How can a small protein cover hydrophobic side chains that lie among positive charges? That is the problem posed by this target, a J domain-containing protein from Pezizomycotina. Its largely helical site mixes valine, leucine and aromatic rings with lysines and an arginine, whose charged tips need either water or a polar partner.

The target sequence, which may be one domain of the protein: MSHLPPDPYKILGVHKDAQISEVRSAYKKLVLKCHPDKVQDPKLKLEKQDEFQRVQQAYELLSNDREREKYNNQSSSAPRCSGGEKGG

The starting minibinder, 71 residues long: NPPLSTYDMLLLGILEIMIEELEEARRNGEPVDIEEYREYIEETREYISPVGRRRYRRKAREVRRLLRELQ

Co-folded model of the target and the binder:
């Protein structure tokens, strides 16, 4: 699992079945929590900015129907696009 | 006067997303969680810099207008 690309559903804290409205709501909440100017520790600031970039990218992926479907097919073990196994 | 921060621009962009959501809900006749939108505006007001405050108020005012129309 650590070899897979970052899971946008986990990053936003939403279910795989989340509708766009839930994705947007989660995004708005995370933007508030990732505010870099709220933290005084420079190391935490950099971590929050990096976290925010991942949140932004996750939102952009899930808000684009094509990219979202593409990710679901690549990362899913479902029969459609499970292609992750090279055969035992 | 300091320039708009990157975070100010993101908050303003989210207010625009909220406007689009509310306009779509009005067109579709779908209910929205009015209090959730209000609470977000109040929290982001705290984090907007003084330079961005005027732009923020304009967008927040538009969100609130749409919320009244949907009540």

The binder meets the site with its first two helices. Each trial edits the best design so far, called the reference, and is compared with it. All structures and effects on binding here come from computation, not from experiment.

Trial 1 makes the edit Y47->E in helix 2, where the tyrosine rests against the target's L32, H35 and K38 and hydrogen-bonds to that lysine. Predicted binding deteriorates after this edit, and the reference stays. The variant cannot be placed reliably on the target, so its contacts are unknown. A negative charge near a lysine probably cannot make up for the lost nonpolar surface.

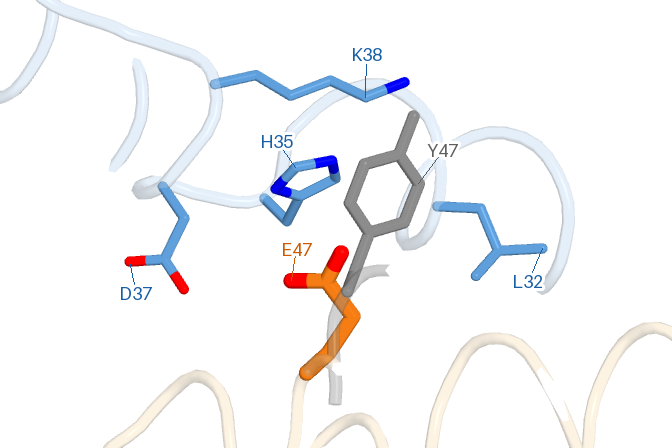
Y47->E beside target L32, H35, D37 and K38, with the old side chain in gray, the new one in orange and target residues in blue. Here and below, any dashes link polar atoms that lie close in one sampled model; the description keeps to bonds found in a majority of the models.

For trial 2, consider E35->A, which trims a helix 2 glutamate that has no lasting contact with the target. It tends to leave predicted binding alone and is not kept. The alanine makes no lasting contact either, suggesting that this position contributes little to the interface.

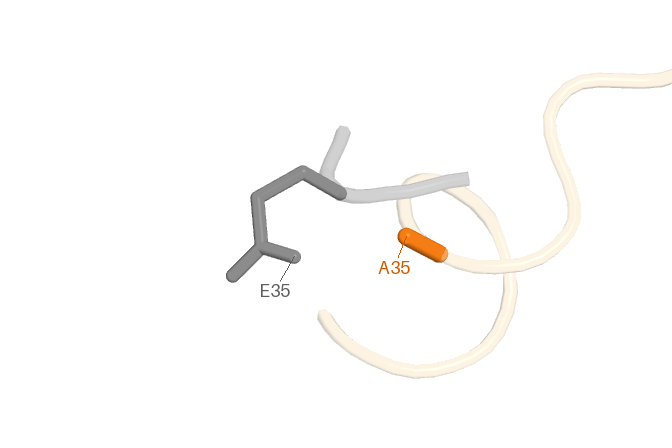
E35->A on the binder, with no target residue near enough to be drawn.

Trial 3 combines L10->M, I14->D and E43->M. In helix 1, L10 touches target F52 and Q56, and I14 touches target Y27, K28 and V31; in helix 2, E43 meets target L32. Binding-wise, the variant is predicted to be severely impaired, and it is dropped. No dependable pose emerges. Burying aspartate at position 14 is a plausible cause, since a carboxylate is costly to strip of water, but the three edits cannot be separated.

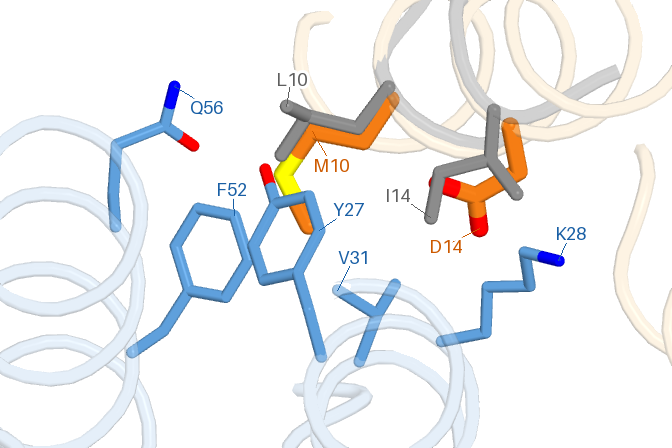
L10->M and I14->D, laid onto the earlier design's pose, with target Y27, K28, V31, F52 and Q56.

Trial 4, I17->A, shortens a helix 1 side chain that lies against target R24 and Y59. The computation places it above the reference, which it now replaces. The alanine retains only the contact with R24. A smaller residue might let the helix settle differently, but its own contacts do not explain the gain.

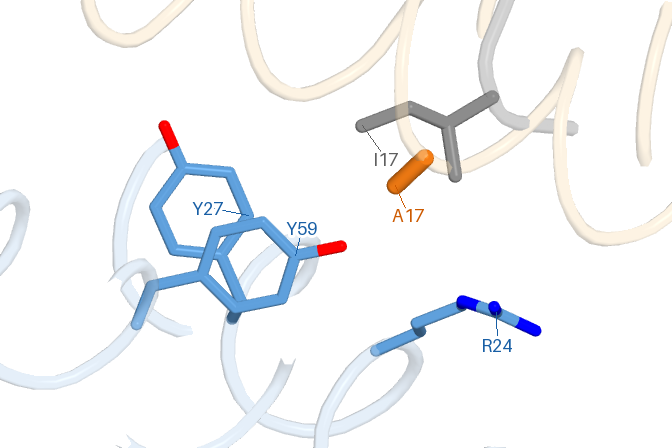
I17->A with target R24, Y27 and Y59.

Trial 5 brings together Y7->F, L10->F and E20->D, all in helix 1. In the new reference, Y7 hydrogen-bonds to the backbone of target V31 and touches V31, H35, P36 and F52. Binder L10 contacts target Y27, V31, F52 and Q56, with a backbone hydrogen bond to Y27, while binder E20 forms a salt bridge with target R24. With these edits present, the binder's hold is expected to loosen greatly, so none is kept. The pose is uncertain, and the missing hydroxyl, the bulkier ring or the shorter acid could each contribute.

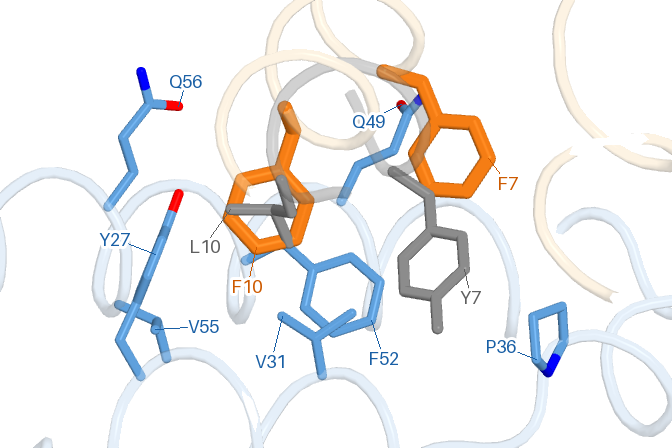
L10->F and Y7->F among target Y27, V31, P36, Q49, F52, V55 and Q56.

Trial 6 applies L10->A, A17->I and M18->N. Binder L10 sits among target Y27, V31, F52 and Q56, while A17 touches target R24 and M18 leans on target K28. Edited this way, the binder is predicted to bind more strongly, and all three edits enter the reference.

A10 now touches target V31 and F52, the restored I17 reaches target R24, Y27, K28 and Y59, and N18 hydrogen-bonds to target K28. Elsewhere, binder Y47 gains packing against target K38, Y7 loses its hold on target V31, and binder E24 loses a salt bridge to target R24. No single edit can take the credit, but isoleucine 17 reaches more of the target than it did at the start, so its value may depend on its neighbours.

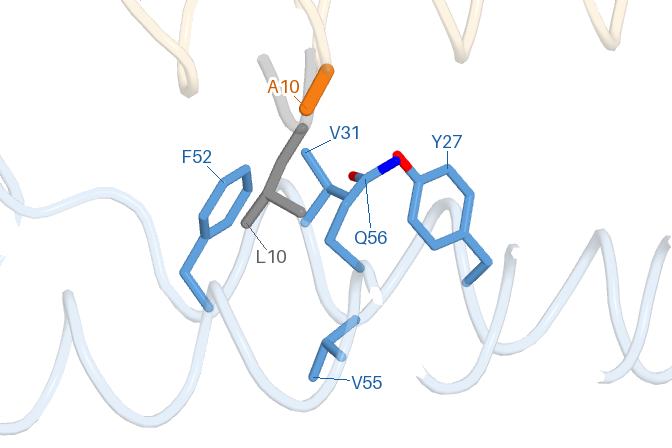
L10->A with target Y27, V31, F52, V55 and Q56.

Trial 7 pairs Y7->F with A10->K. The tyrosine now lies against target P36, Q49 and F52, and the alanine against target V31 and F52. Modelled binding deteriorates sharply after these edits, and the reference stands. F7 touches target C34, H35, P36 and F52, K10 touches target F52 and Q56, and binder I14 and I17 each lose some of their former partners. A long, charged residue at position 10 may displace the helix, though the lost hydroxyl could also matter.

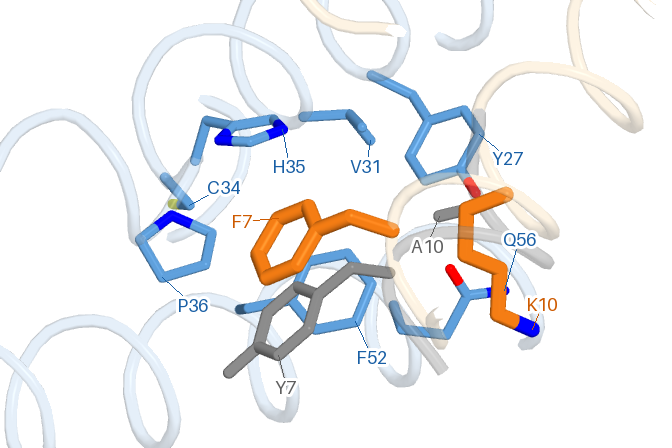
Y7->F and A10->K with target Y27, V31, C34, H35, P36, F52 and Q56.

For trial 8, consider T6->I, N18->D and Y40->Q. Binder T6 grazes target F52, N18 hydrogen-bonds to target K28, and Y40 in helix 2 covers target K28 and L32. The set tends to worsen predicted binding and is left behind. I6 packs against the target's F52 and D18 forms a salt bridge with its K28, but Q40 scarcely reaches the tyrosine's partners. Losing the ring may outweigh the new contacts, and the salt bridge need not be a gain itself.

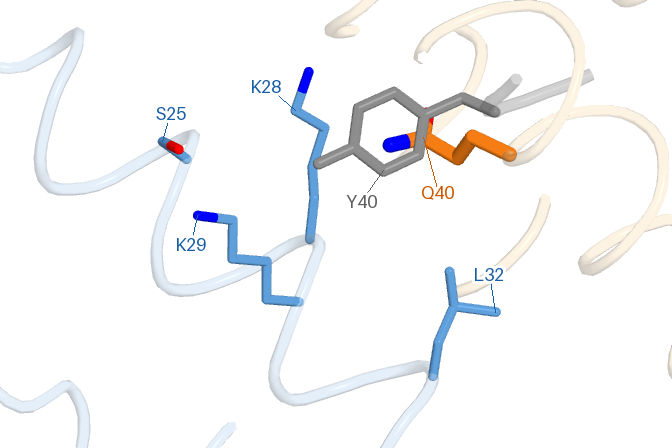
Y40->Q with target S25, K28, K29 and L32.

Trial 9 makes the single edit Y7->H, at the ring that touches target P36, Q49 and F52. In terms of computed binding, the variant is impaired, so tyrosine stays. Histidine keeps the target's P36 and F52 but not Q49. Its smaller, more polar ring probably covers this patch less well.

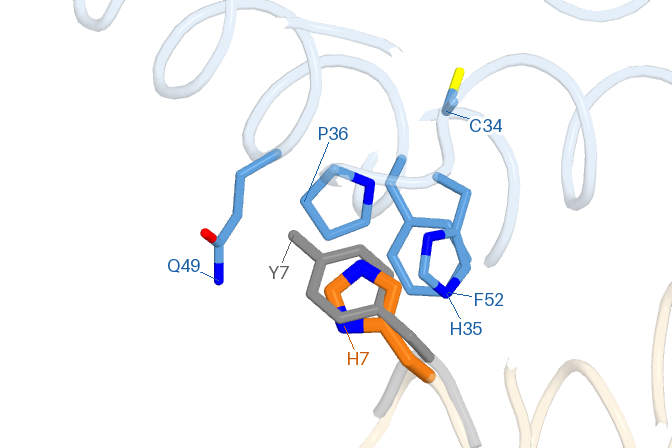
Y7->H with target C34, H35, P36, Q49 and F52.

Trial 10 joins Y7->R to I14->S. Binder Y7 contacts target P36, Q49 and F52, and I14 nestles among target K28, V31 and L32. The prediction puts the pair far below the reference. R7 shifts to target H35 and a salt bridge with target D37, while S14 only brushes target Y27, K28 and V31. New polar contacts, here and elsewhere, seem not to repay the hydrophobic packing lost at the two positions.

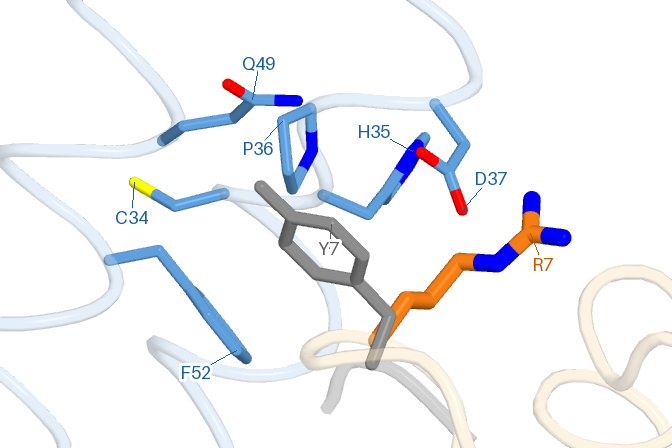
Y7->R with target C34, H35, P36, D37, Q49 and F52.

Trial 11, N18->E, replaces the amide that hydrogen-bonds to target K28. Provided the glutamate is present, the modelled hold on the target loosens, so asparagine remains. E18 does form a salt bridge with that lysine, but among other shifts, binder I14 leaves target L32 and I17 leaves target K28. The lysine already pairs with binder E21, so another acid may add little while disturbing the packing around it.

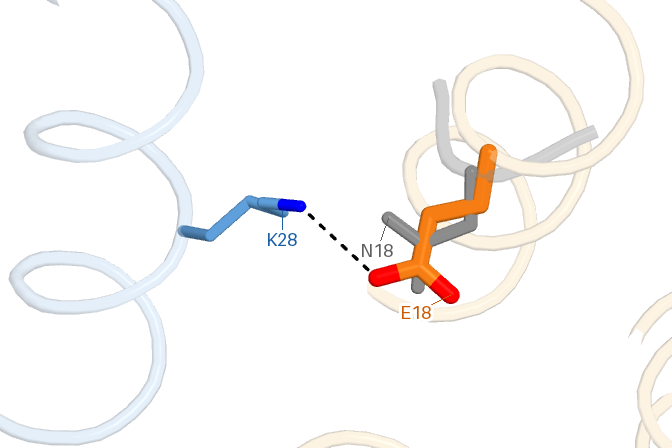
N18->E beside target K28.

Trial 12 alters both polar partners of target K28, with N18->Y at the hydrogen bond and E21->Q at the salt bridge. So edited, the binder is expected to bind much less strongly, and the reference is unchanged. Y18 only skims target K28, and Q21 only skims target R24. Binder I14 and E43 also come away from target L32. Leaving the lysine without its partners is a likely cause, though each edit's share is unknown.

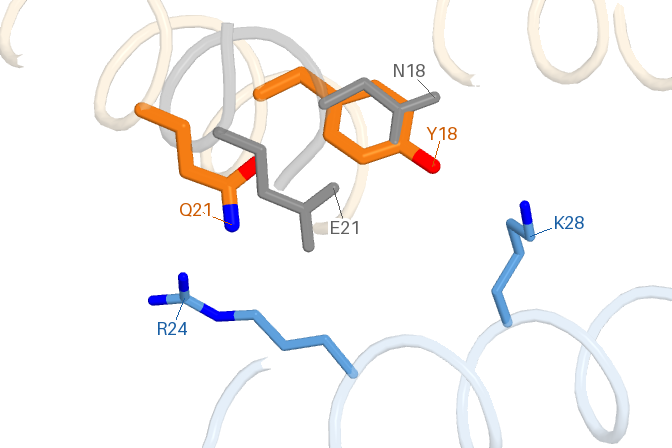
E21->Q and N18->Y with target R24 and K28.

Trial 13 combines Y7->F, A10->L and Y40->F. Binder Y7 meets target P36, Q49 and F52, A10 meets target V31 and F52, and Y40 meets target K28 and L32. Predicted binding falls steeply after these edits, which are discarded. F7 lies on target V31, H35, P36 and F52, and L10 adds target Y27 and Q56, but F40 keeps only target L32, which binder I14 and E43 both lose. Extra bulk at position 10 may unseat other packing, or the tyrosine hydroxyls may matter.

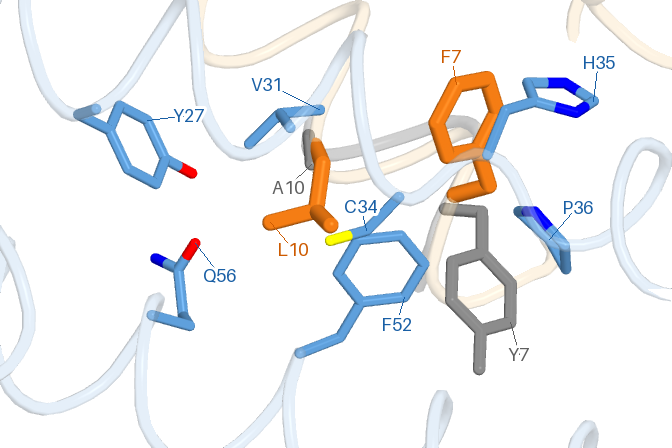
Y7->F and A10->L with target Y27, V31, C34, H35, P36, F52 and Q56.

For trial 14, consider A10->L, N18->M and E24->A. Binder A10 touches target V31 and F52, N18 bonds to target K28, and E24 has no persistent partner on the target. Together the edits greatly worsen computed binding and are not kept. L10 again spreads across target Y27, V31, F52 and Q56, while neither M18 nor A24 holds a contact. Positions 10 and 18 are back to their starting residues, which suggests that alanine, asparagine or both underlie the gain in trial 6.

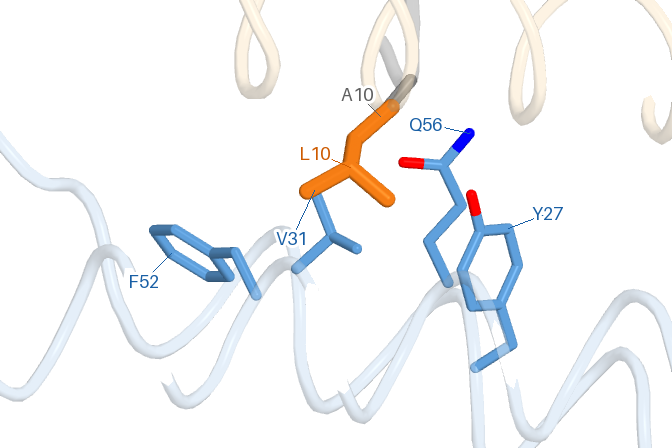
A10->L with target Y27, V31, F52 and Q56.

Trial 15 couples Y7->N, at the ring against target P36, Q49 and F52, with E20->Y, at the salt bridge to target R24. Binding-wise, the variant is predicted to be impaired, and it is set aside. N7 touches target H35 and P36 but misses F52, and Y20 lies along the arginine with no charge to offer it. Either loss could account for the result.

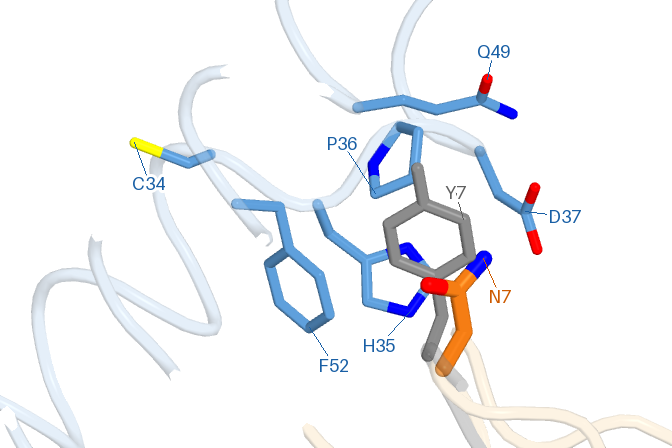
Y7->N with target C34, H35, P36, D37, Q49 and F52.

Trial 16 makes the edit E21->W, at the binder's salt bridge to target K28. The calculation ranks it far below the reference. Tryptophan makes only glancing contact with target S21 and S25, and binder I14 and E43 lose target L32. The acid appears important, although the bulk of the ring may add to the cost of removing the charge.

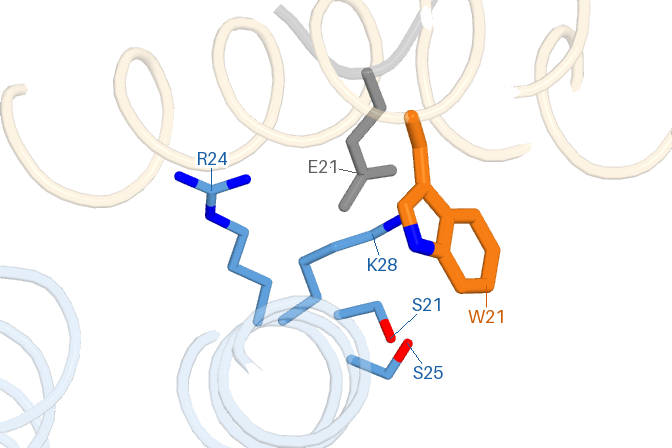
E21->W with target S21, R24, S25 and K28.

Trial 17, I14->V, takes one carbon from the side chain lodged among target K28, V31 and L32. With valine present, the binder's hold is predicted to loosen, so isoleucine stays. V14 touches target Y27 and K28 but neither V31 nor L32. Being hydrophobic is apparently not enough here without the length to reach those two residues.

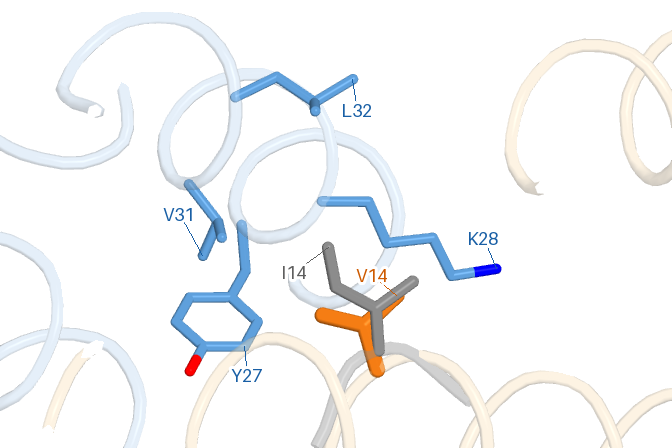
I14->V with target Y27, K28, V31 and L32.

Trial 18 pairs N1->S with Y47->L. Binder N1 lies in a loop with no stable target contact, while Y47 rests on target H35, D37 and K38. If edited this way, the binder is expected to bind more strongly, and both edits join the reference. S1 remains unengaged, and L47 touches target H35 and K38. The leucine is the likelier contributor, though it is not tested alone. Read with trial 1, this suggests that position 47 needs nonpolar surface more than it needs a ring.

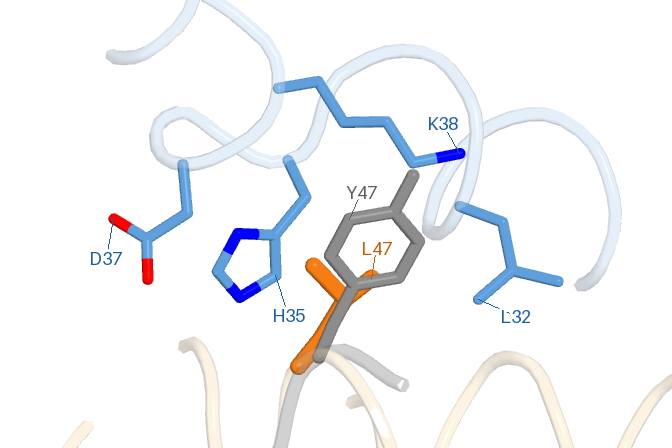
Y47->L with target L32, H35, D37 and K38.

Trial 19 makes the edit T6->K early in helix 1, where threonine only grazes target F52. Predicted binding improves after the edit, and it is carried forward. K6 lies against target F52 and hydrogen-bonds to target Q53. Lysine probably suits the spot because its hydrocarbon stem can cover the ring while its amino group reaches the glutamine.

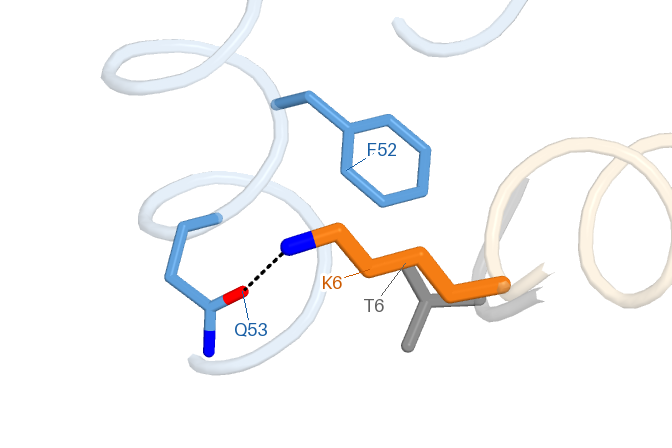
T6->K with target F52 and Q53.

The best design overall differs from the start by N1->S, T6->K, L10->A, M18->N and Y47->L. It ranks far above the start in predicted binding, and its interface is modelled with confidence.

Its sequence: SPPLSKYDMALLGILEINIEELEEARRNGEPVDIEEYREYIEETRELISPVGRRRYRRKAREVRRLLRELQ

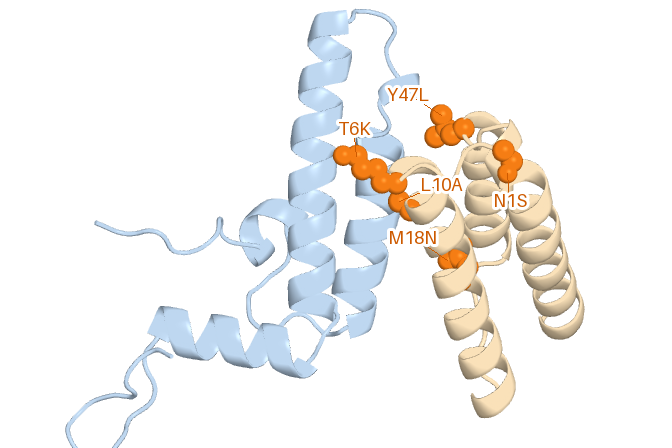
The whole final complex, with the target in pale blue, the binder in pale orange and side chains that differ from the start as orange spheres.

Against this target, the predictions favor a first helix with closely fitted nonpolar side chains. That means tyrosine at 7 against target H35, P36 and F52, a small alanine at 10 against target V31 and F52, and isoleucine at 14 reaching target K28, V31 and L32. Position 17 seems to depend on context: alanine does better in the starting sequence, but the best design has isoleucine. From helix 2, Y40 and E43 cover target L32, and leucine at 47 meets target H35 and K38.

Around this core, the predictions favor specific polar partners: lysine at 6 for target F52 and Q53, neutral asparagine at 18 and glutamate at 21 for target K28, and glutamate at 20 for target R24. The preferences at 10, 20 and 40, and for leucine at 47, rest on combined edits and are less certain. The predictions argue against shortening I14, replacing Y7 or E21, putting an acid at 18 or 47, and probably enlarging A10. A new salt bridge is no assurance of better predicted binding when packing is lost along with it.